User: A phenylalanine on a helix of the gammaproteobacterial toxin ChpB sits among the helices of a 76-residue minibinder. What surrounds it?

Target: MAKFVFHQASIVHLDFDPQAGREMSGPHFALVISNDEFNQSEMAMVCPITQGTYHREGGFTTSLMGTGTQTQGVVVANAAQVLDMKARNARFVEYVDSDTLDIVIAKVQAIIE

Starting binder: MKKFKNKKGGVLTPKELKEAFKLFKEYREVLKELGPEDMKDLAKKFKEELKKGKASFEALKEFFKDLEEAAKKKKQ

Backbone model:
Amino acid sequence: MAKFVFHQASIVHLDFDPQAGREMSGPHFALVISNDEFNQSEMAMVCPITQGTYHREGGFTTSLMGTGTQTQGVVVANAAQVLDMKARNARFVEYVDSDTLDIVIAKVQAIIE
Amino acid sequence: MKKFKNKKGGVLTPKELKEAFKLFKEYREVLKELGPEDMKDLAKKFKEELKKGKASFEALKEFFKDLEEAAKKKKQ
């Protein structure tokens, strides 16, 4: 089983970067939006999932509320990053449904508006 | 040529996000032509560039450039 290879639509748990104790107060969740072929590299483009009330200035978020996931929060499409999944000790949590994934991707593509 | 940078290192700007999705779409079939070994080899450079603090989008562009070259060699 490929330990750090995730399918598109995976919600993953990411440890904090172990660099020198720059730790935040808890684990991070993110949604994998890159395709399966790219993800075989053990890299992935992910959108962070946050529960904070932080300002959504010009950003595009998609709520997970009502989508059936156990993971709660909003997917932040305009904060996507390409990460080394092994370096972040990524672990699979669950899948989002295809409708939710499609909405996130559509919002990324509409960001320039 | 001035660069606009958010000093975050890893977060893609809105324009970079749009371009990244364009690249994933355009090279989807090429990605299928390369096996896991080739993908991991291309990723080595990508990971090293991220360690040096290179912006994720710049490293991603280099990855697709290398991907295209590798696929061309396999067909010729």

Reply: That residue, target F38, lies between acidic E37 and E42 in the sequence, with M43, M45, I105 and V108 offering further nonpolar surface. All structures and binding effects discussed here are predicted rather than measured. Each variant is compared with the parent sequence, the best design so far.

User: What does the binder swap L60A do?

Reply: Computed binding goes down sharply. L60, in the third helix, rests against target F38, whereas the alanine variant has no reliable placement. The shorter side chain probably leaves a gap beside the ring.

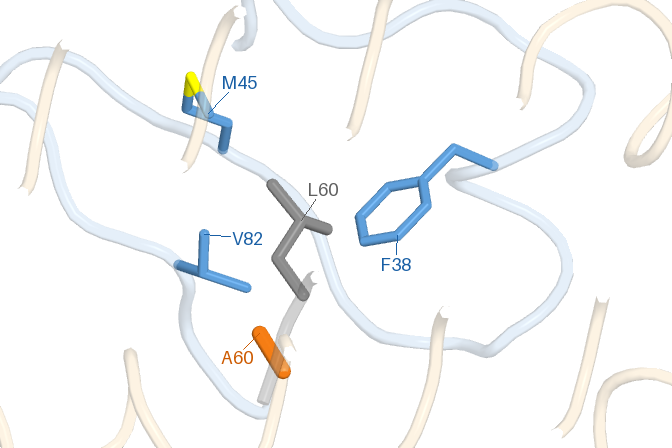
L60A near target F38, M45 and V82, with the old side chain gray, the new one orange and target residues blue. Throughout, dashed lines are the polar contacts of just the one model drawn; only those that persist from model to model count as bonds in the text.

User: And L31V?

Reply: It is computed to be strongly unfavorable. Both side chains touch target E37 from the first helix, but binder F21, F24 and F46 lose their contacts with target I105, S34 and F38, respectively. Short, branched valine may shift how the helix sits.

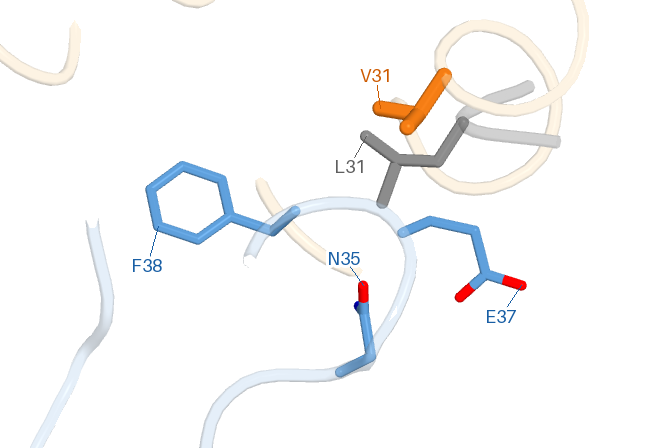
L31V beside target N35, E37 and F38.

User: What about L17K?

Reply: Computed binding stays about level. In the first helix, lysine keeps leucine's contacts with target M45 and A80, trades V108 for A79, and hydrogen-bonds to the N78 backbone. Binder L12 loses its backbone bond to target A80, so gains and losses may cancel. Leucine stays.

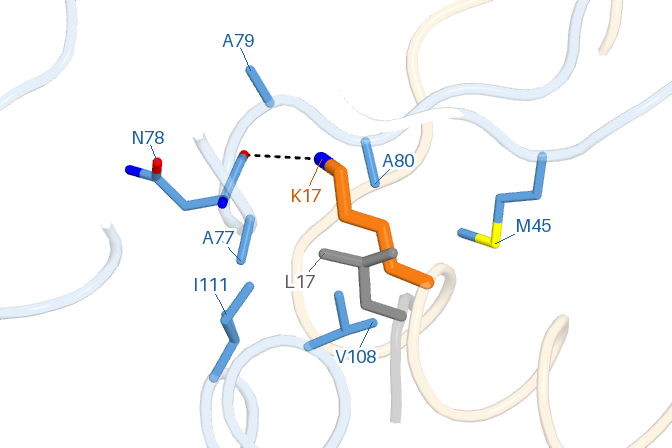
L17K among target M45, N78, A80 and V108.

User: How does L60Y fare?

Reply: Computed binding goes far down. Leucine's contact with target F38 gives way to an uncertain binding arrangement. With alanine also failing, this position seems to need a nonpolar side chain of about leucine's size.

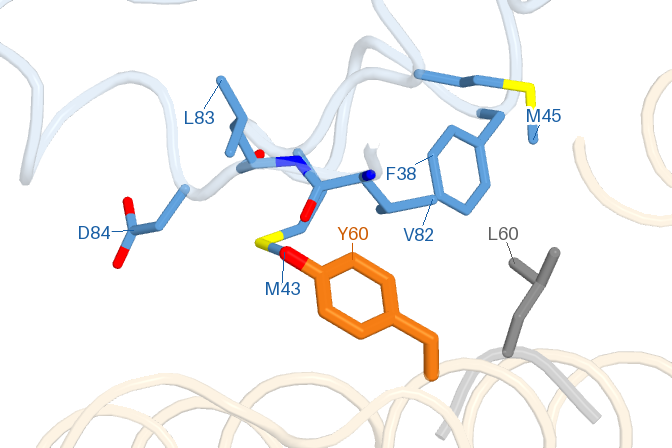
L60Y overlaid on the earlier design's pose, near target F38, M43 and V82.

User: What happens with F21M+K47V?

Reply: The pair is computed to be very unfavorable. Binder F21, in the first helix, spans target I33, I105 and V108, while methionine reaches only V108. In the second helix, valine still touches target D84 but loses K47's salt bridge to E42 and contact with M43. Either swap could be responsible.

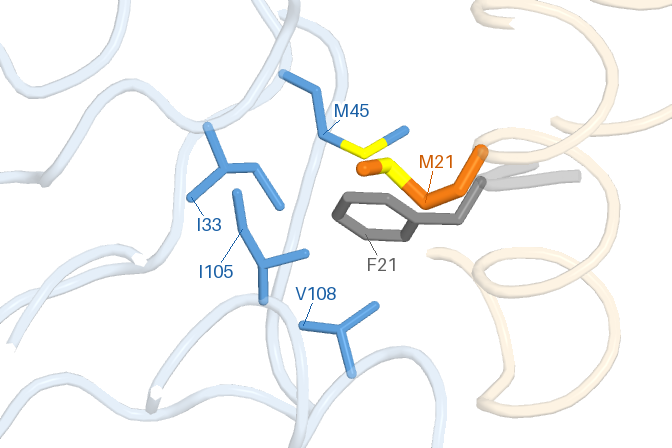
F21M facing target I33, I105 and V108.

User: And M39K?

Reply: Computed binding goes down steeply. M39, in the second helix, lies against target F38 and S41, and the lysine variant cannot be placed with confidence. Burying a charge beside the ring may be costly.

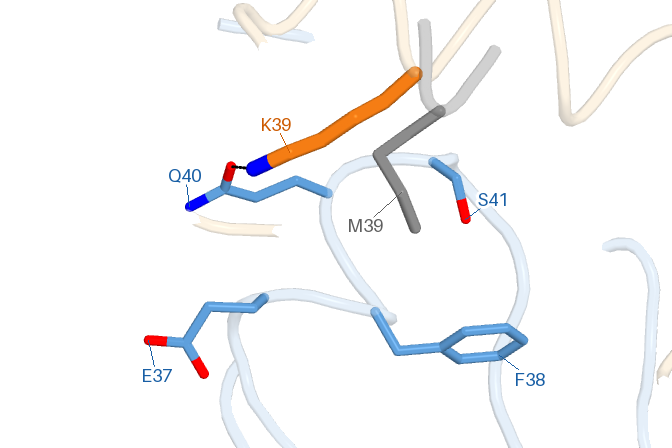
M39K near target F38, Q40 and S41.

User: What does L31M do?

Reply: Computed binding goes up, and this variant becomes the parent sequence. Methionine keeps leucine's contact with target E37 and also reaches F38, plausibly through its longer, flexible chain. Binder R28 gains a salt bridge to target E37, although binder F46 loses touch with F38.

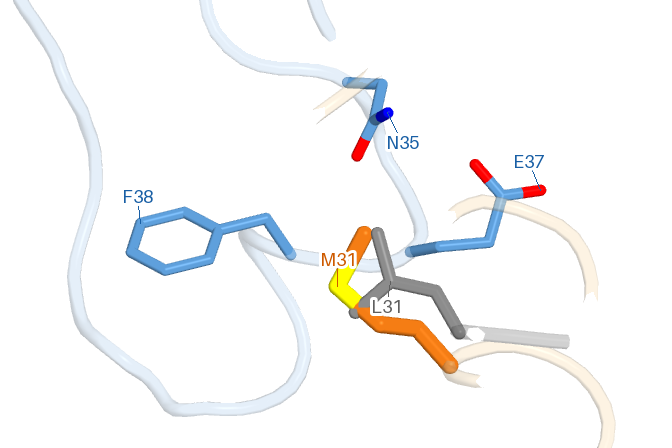
L31M beside target N35, E37 and F38.

User: How about F21Y?

Reply: Computed binding hardly moves, so the swap is not kept. Tyrosine retains the ring's contacts with target M45, I105, V108 and Q109 but loses I33. The site appears to tolerate the hydroxyl without rewarding it.

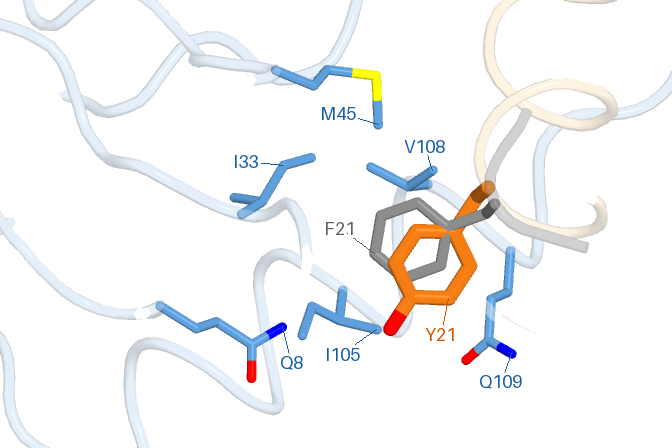
F21Y among target I33, M45, I105, V108 and Q109.

User: And K18L+G35Y?

Reply: Together they are computed to be highly unfavorable. Binder K18 only grazes target Q109 and I111, and loop residue G35 brushes target Q40, yet the variant has no dependable pose. Such light contacts do not explain the drop, though the loop may need glycine's flexibility.

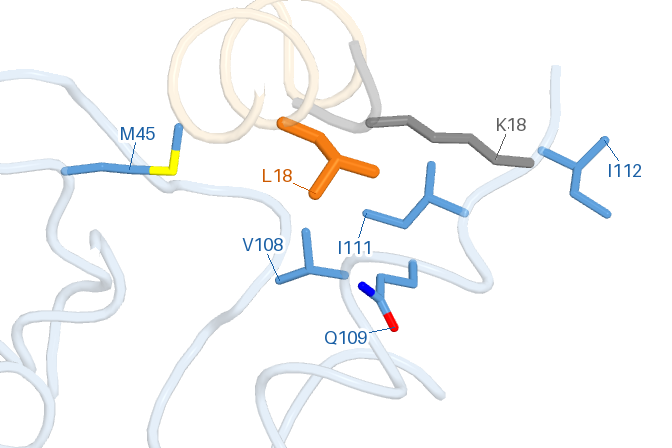
K18L overlaid on the earlier design's pose, near target Q109, I111 and I112.

User: What comes of F24L+M31Q?

Reply: Computed binding goes down a long way. Binder F24 meets target S34, F38 and M45, and M31 meets E37 and F38; the variant's placement is uncertain. Changing both may weaken the nonpolar cover over F38, but their effects cannot be separated.

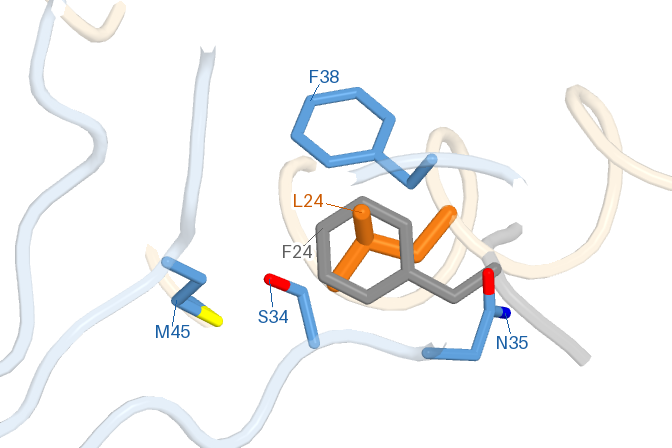
F24L near target S34, N35, F38 and M45.

User: What about L17T+F24D?

Reply: This pair is computed to be favorable and joins M31 in the parent sequence. Threonine keeps target M45 and A80 and exchanges N78 for I111. Aspartate gives up target F38 and M45 but adds hydrogen bonds to N35, while binder K18 bonds to the target I111 backbone. The polar gains may offset the lost ring, though neither swap is isolated.

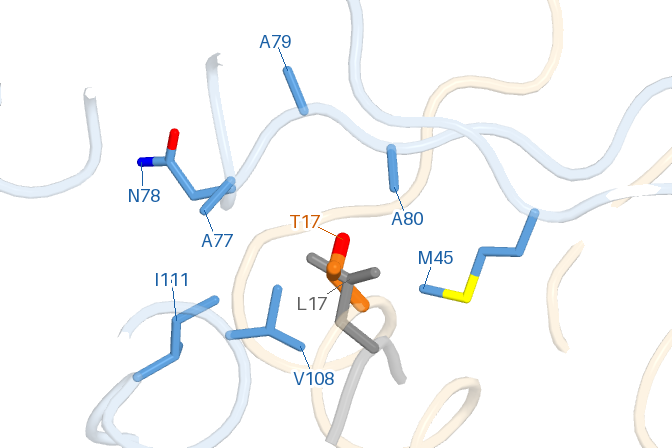
L17T among target M45, N78, A80 and I111.

User: And F21Y+D24L?

Reply: Computed binding goes up, and both swaps are carried forward. Tyrosine touches the same target residues as phenylalanine. Leucine sheds aspartate's extra hydrogen bonds, keeps the backbone bond to target N35, and regains F38 and M45. Since F21Y alone is neutral in an earlier parent sequence, restored nonpolar contact at position 24 is the likelier explanation.

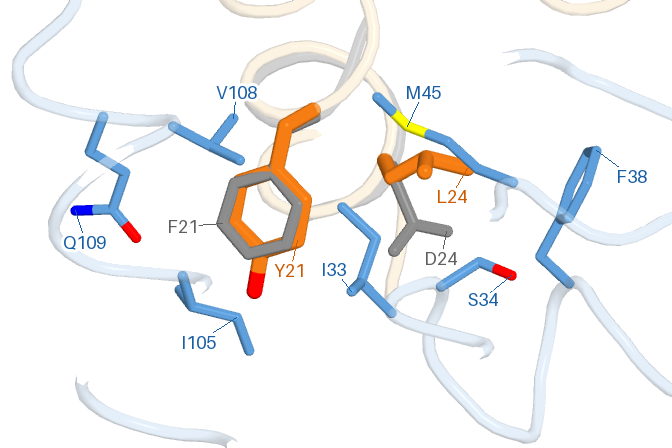
F21Y+D24L against target S34, F38, M45, I105 and V108.

User: How does L12M+M39S do?

Reply: It is computed to be markedly unfavorable. In the binder's loop, M12 keeps the backbone bond to target A80 and adds M45 and Q81. Serine, however, loses M39's hold on target F38, Q40 and S41, and binder M31 also leaves F38. Uncovering that ring would fit the M39K result, but L12M may contribute.

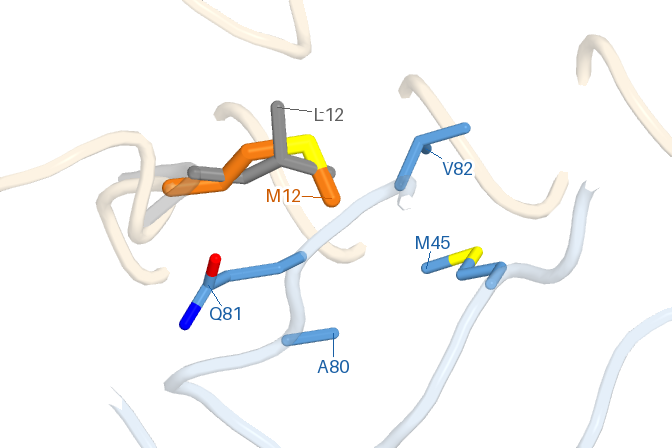
L12M beside target M45, A80 and Q81.

User: What does Y21F+K32R do?

Reply: Computed binding is essentially unchanged, and the parent sequence stands. Either ring at position 21 makes the same contacts. Arginine touches target E37 as lysine does and adds a salt bridge, perhaps of little value because binder R28 already pairs with that glutamate.

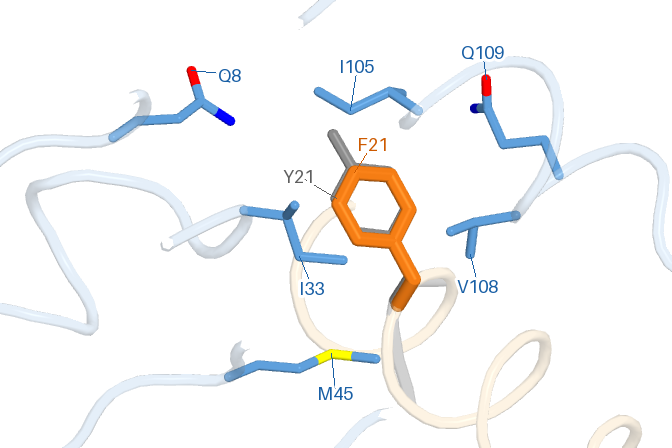
Y21F among target I33, M45, I105, V108 and Q109.

User: And Y21L+M39E?

Reply: Computed binding goes down heavily. Binder Y21 covers the patch around target I33, I105 and V108, and M39 touches F38, Q40 and S41, but the variant has no trustworthy pose. Losing the aromatic ring, putting a charge near F38, or both could explain it.

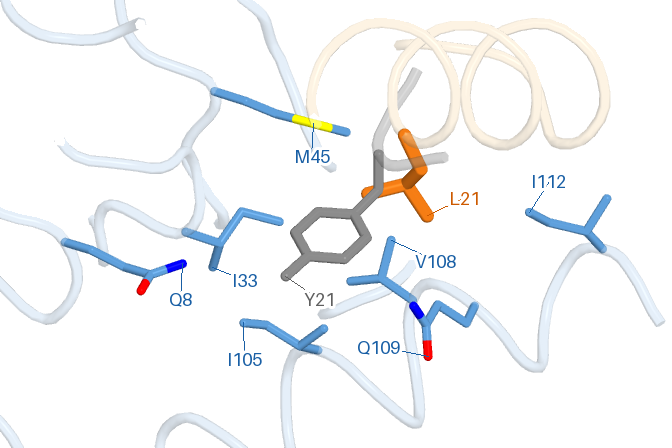
Y21L facing target I33, M45, I105 and V108.

User: What about N6Y?

Reply: It is computed to be neutral and is not kept. Neither asparagine nor tyrosine makes lasting contact with the target from this loop position.

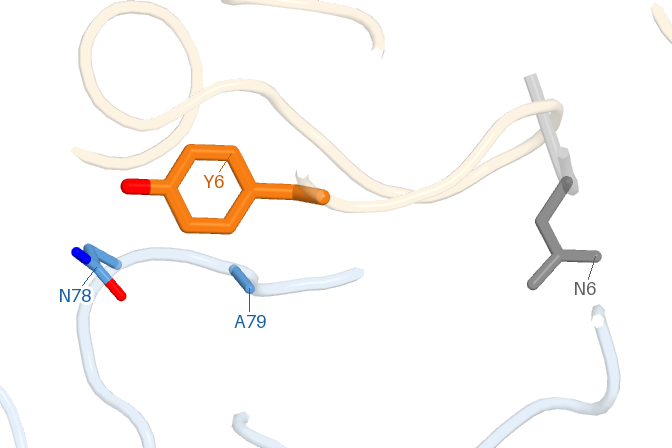
N6Y near target N78 and A79, with the old binder overlaid on the new pose.

User: Which design is best overall?

Reply: The one carrying L17T+F21Y+F24L+L31M, whose computed binding is far above the start and whose interface is confidently predicted.

Final binder: MKKFKNKKGGVLTPKETKEAYKLLKEYREVMKELGPEDMKDLAKKFKEELKKGKASFEALKEFFKDLEEAAKKKKQ

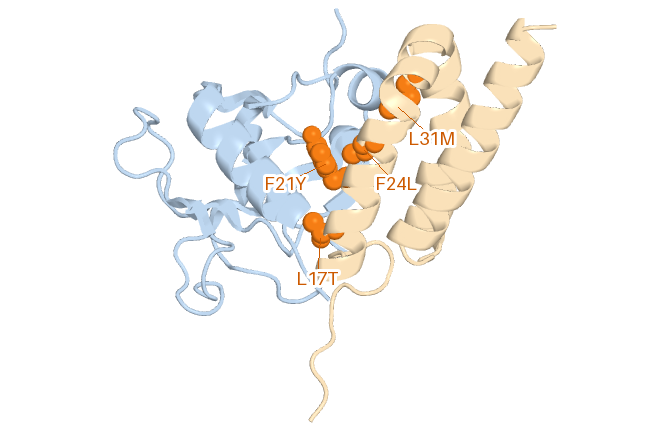
The final complex, with the target pale blue, the binder pale orange and side chains that differ from the start as orange spheres.

User: What does this target want from a binder?

Reply: The predictions favor nonpolar side chains fitted around target F38: methionine at binder positions 31 and 39 and leucine at 24 and 60, alongside F63. Position 24 also accommodates aspartate bonded to target N35, at least alongside T17. At position 21, phenylalanine and tyrosine serve about equally against target I105 and V108.

Around this core, the favored model has binder L12 and T17 hydrogen-bonded to the target A80 backbone. Basic side chains meet the target's acids, with binder R28 pairing with E37, and binder K40 and K47 with E42.

The predictions argue against alanine or tyrosine at binder position 60, valine at 31 and lysine at 39. Less directly, paired swaps also disfavor glutamine at 31, serine or glutamate at 39, and removing the ring at 21.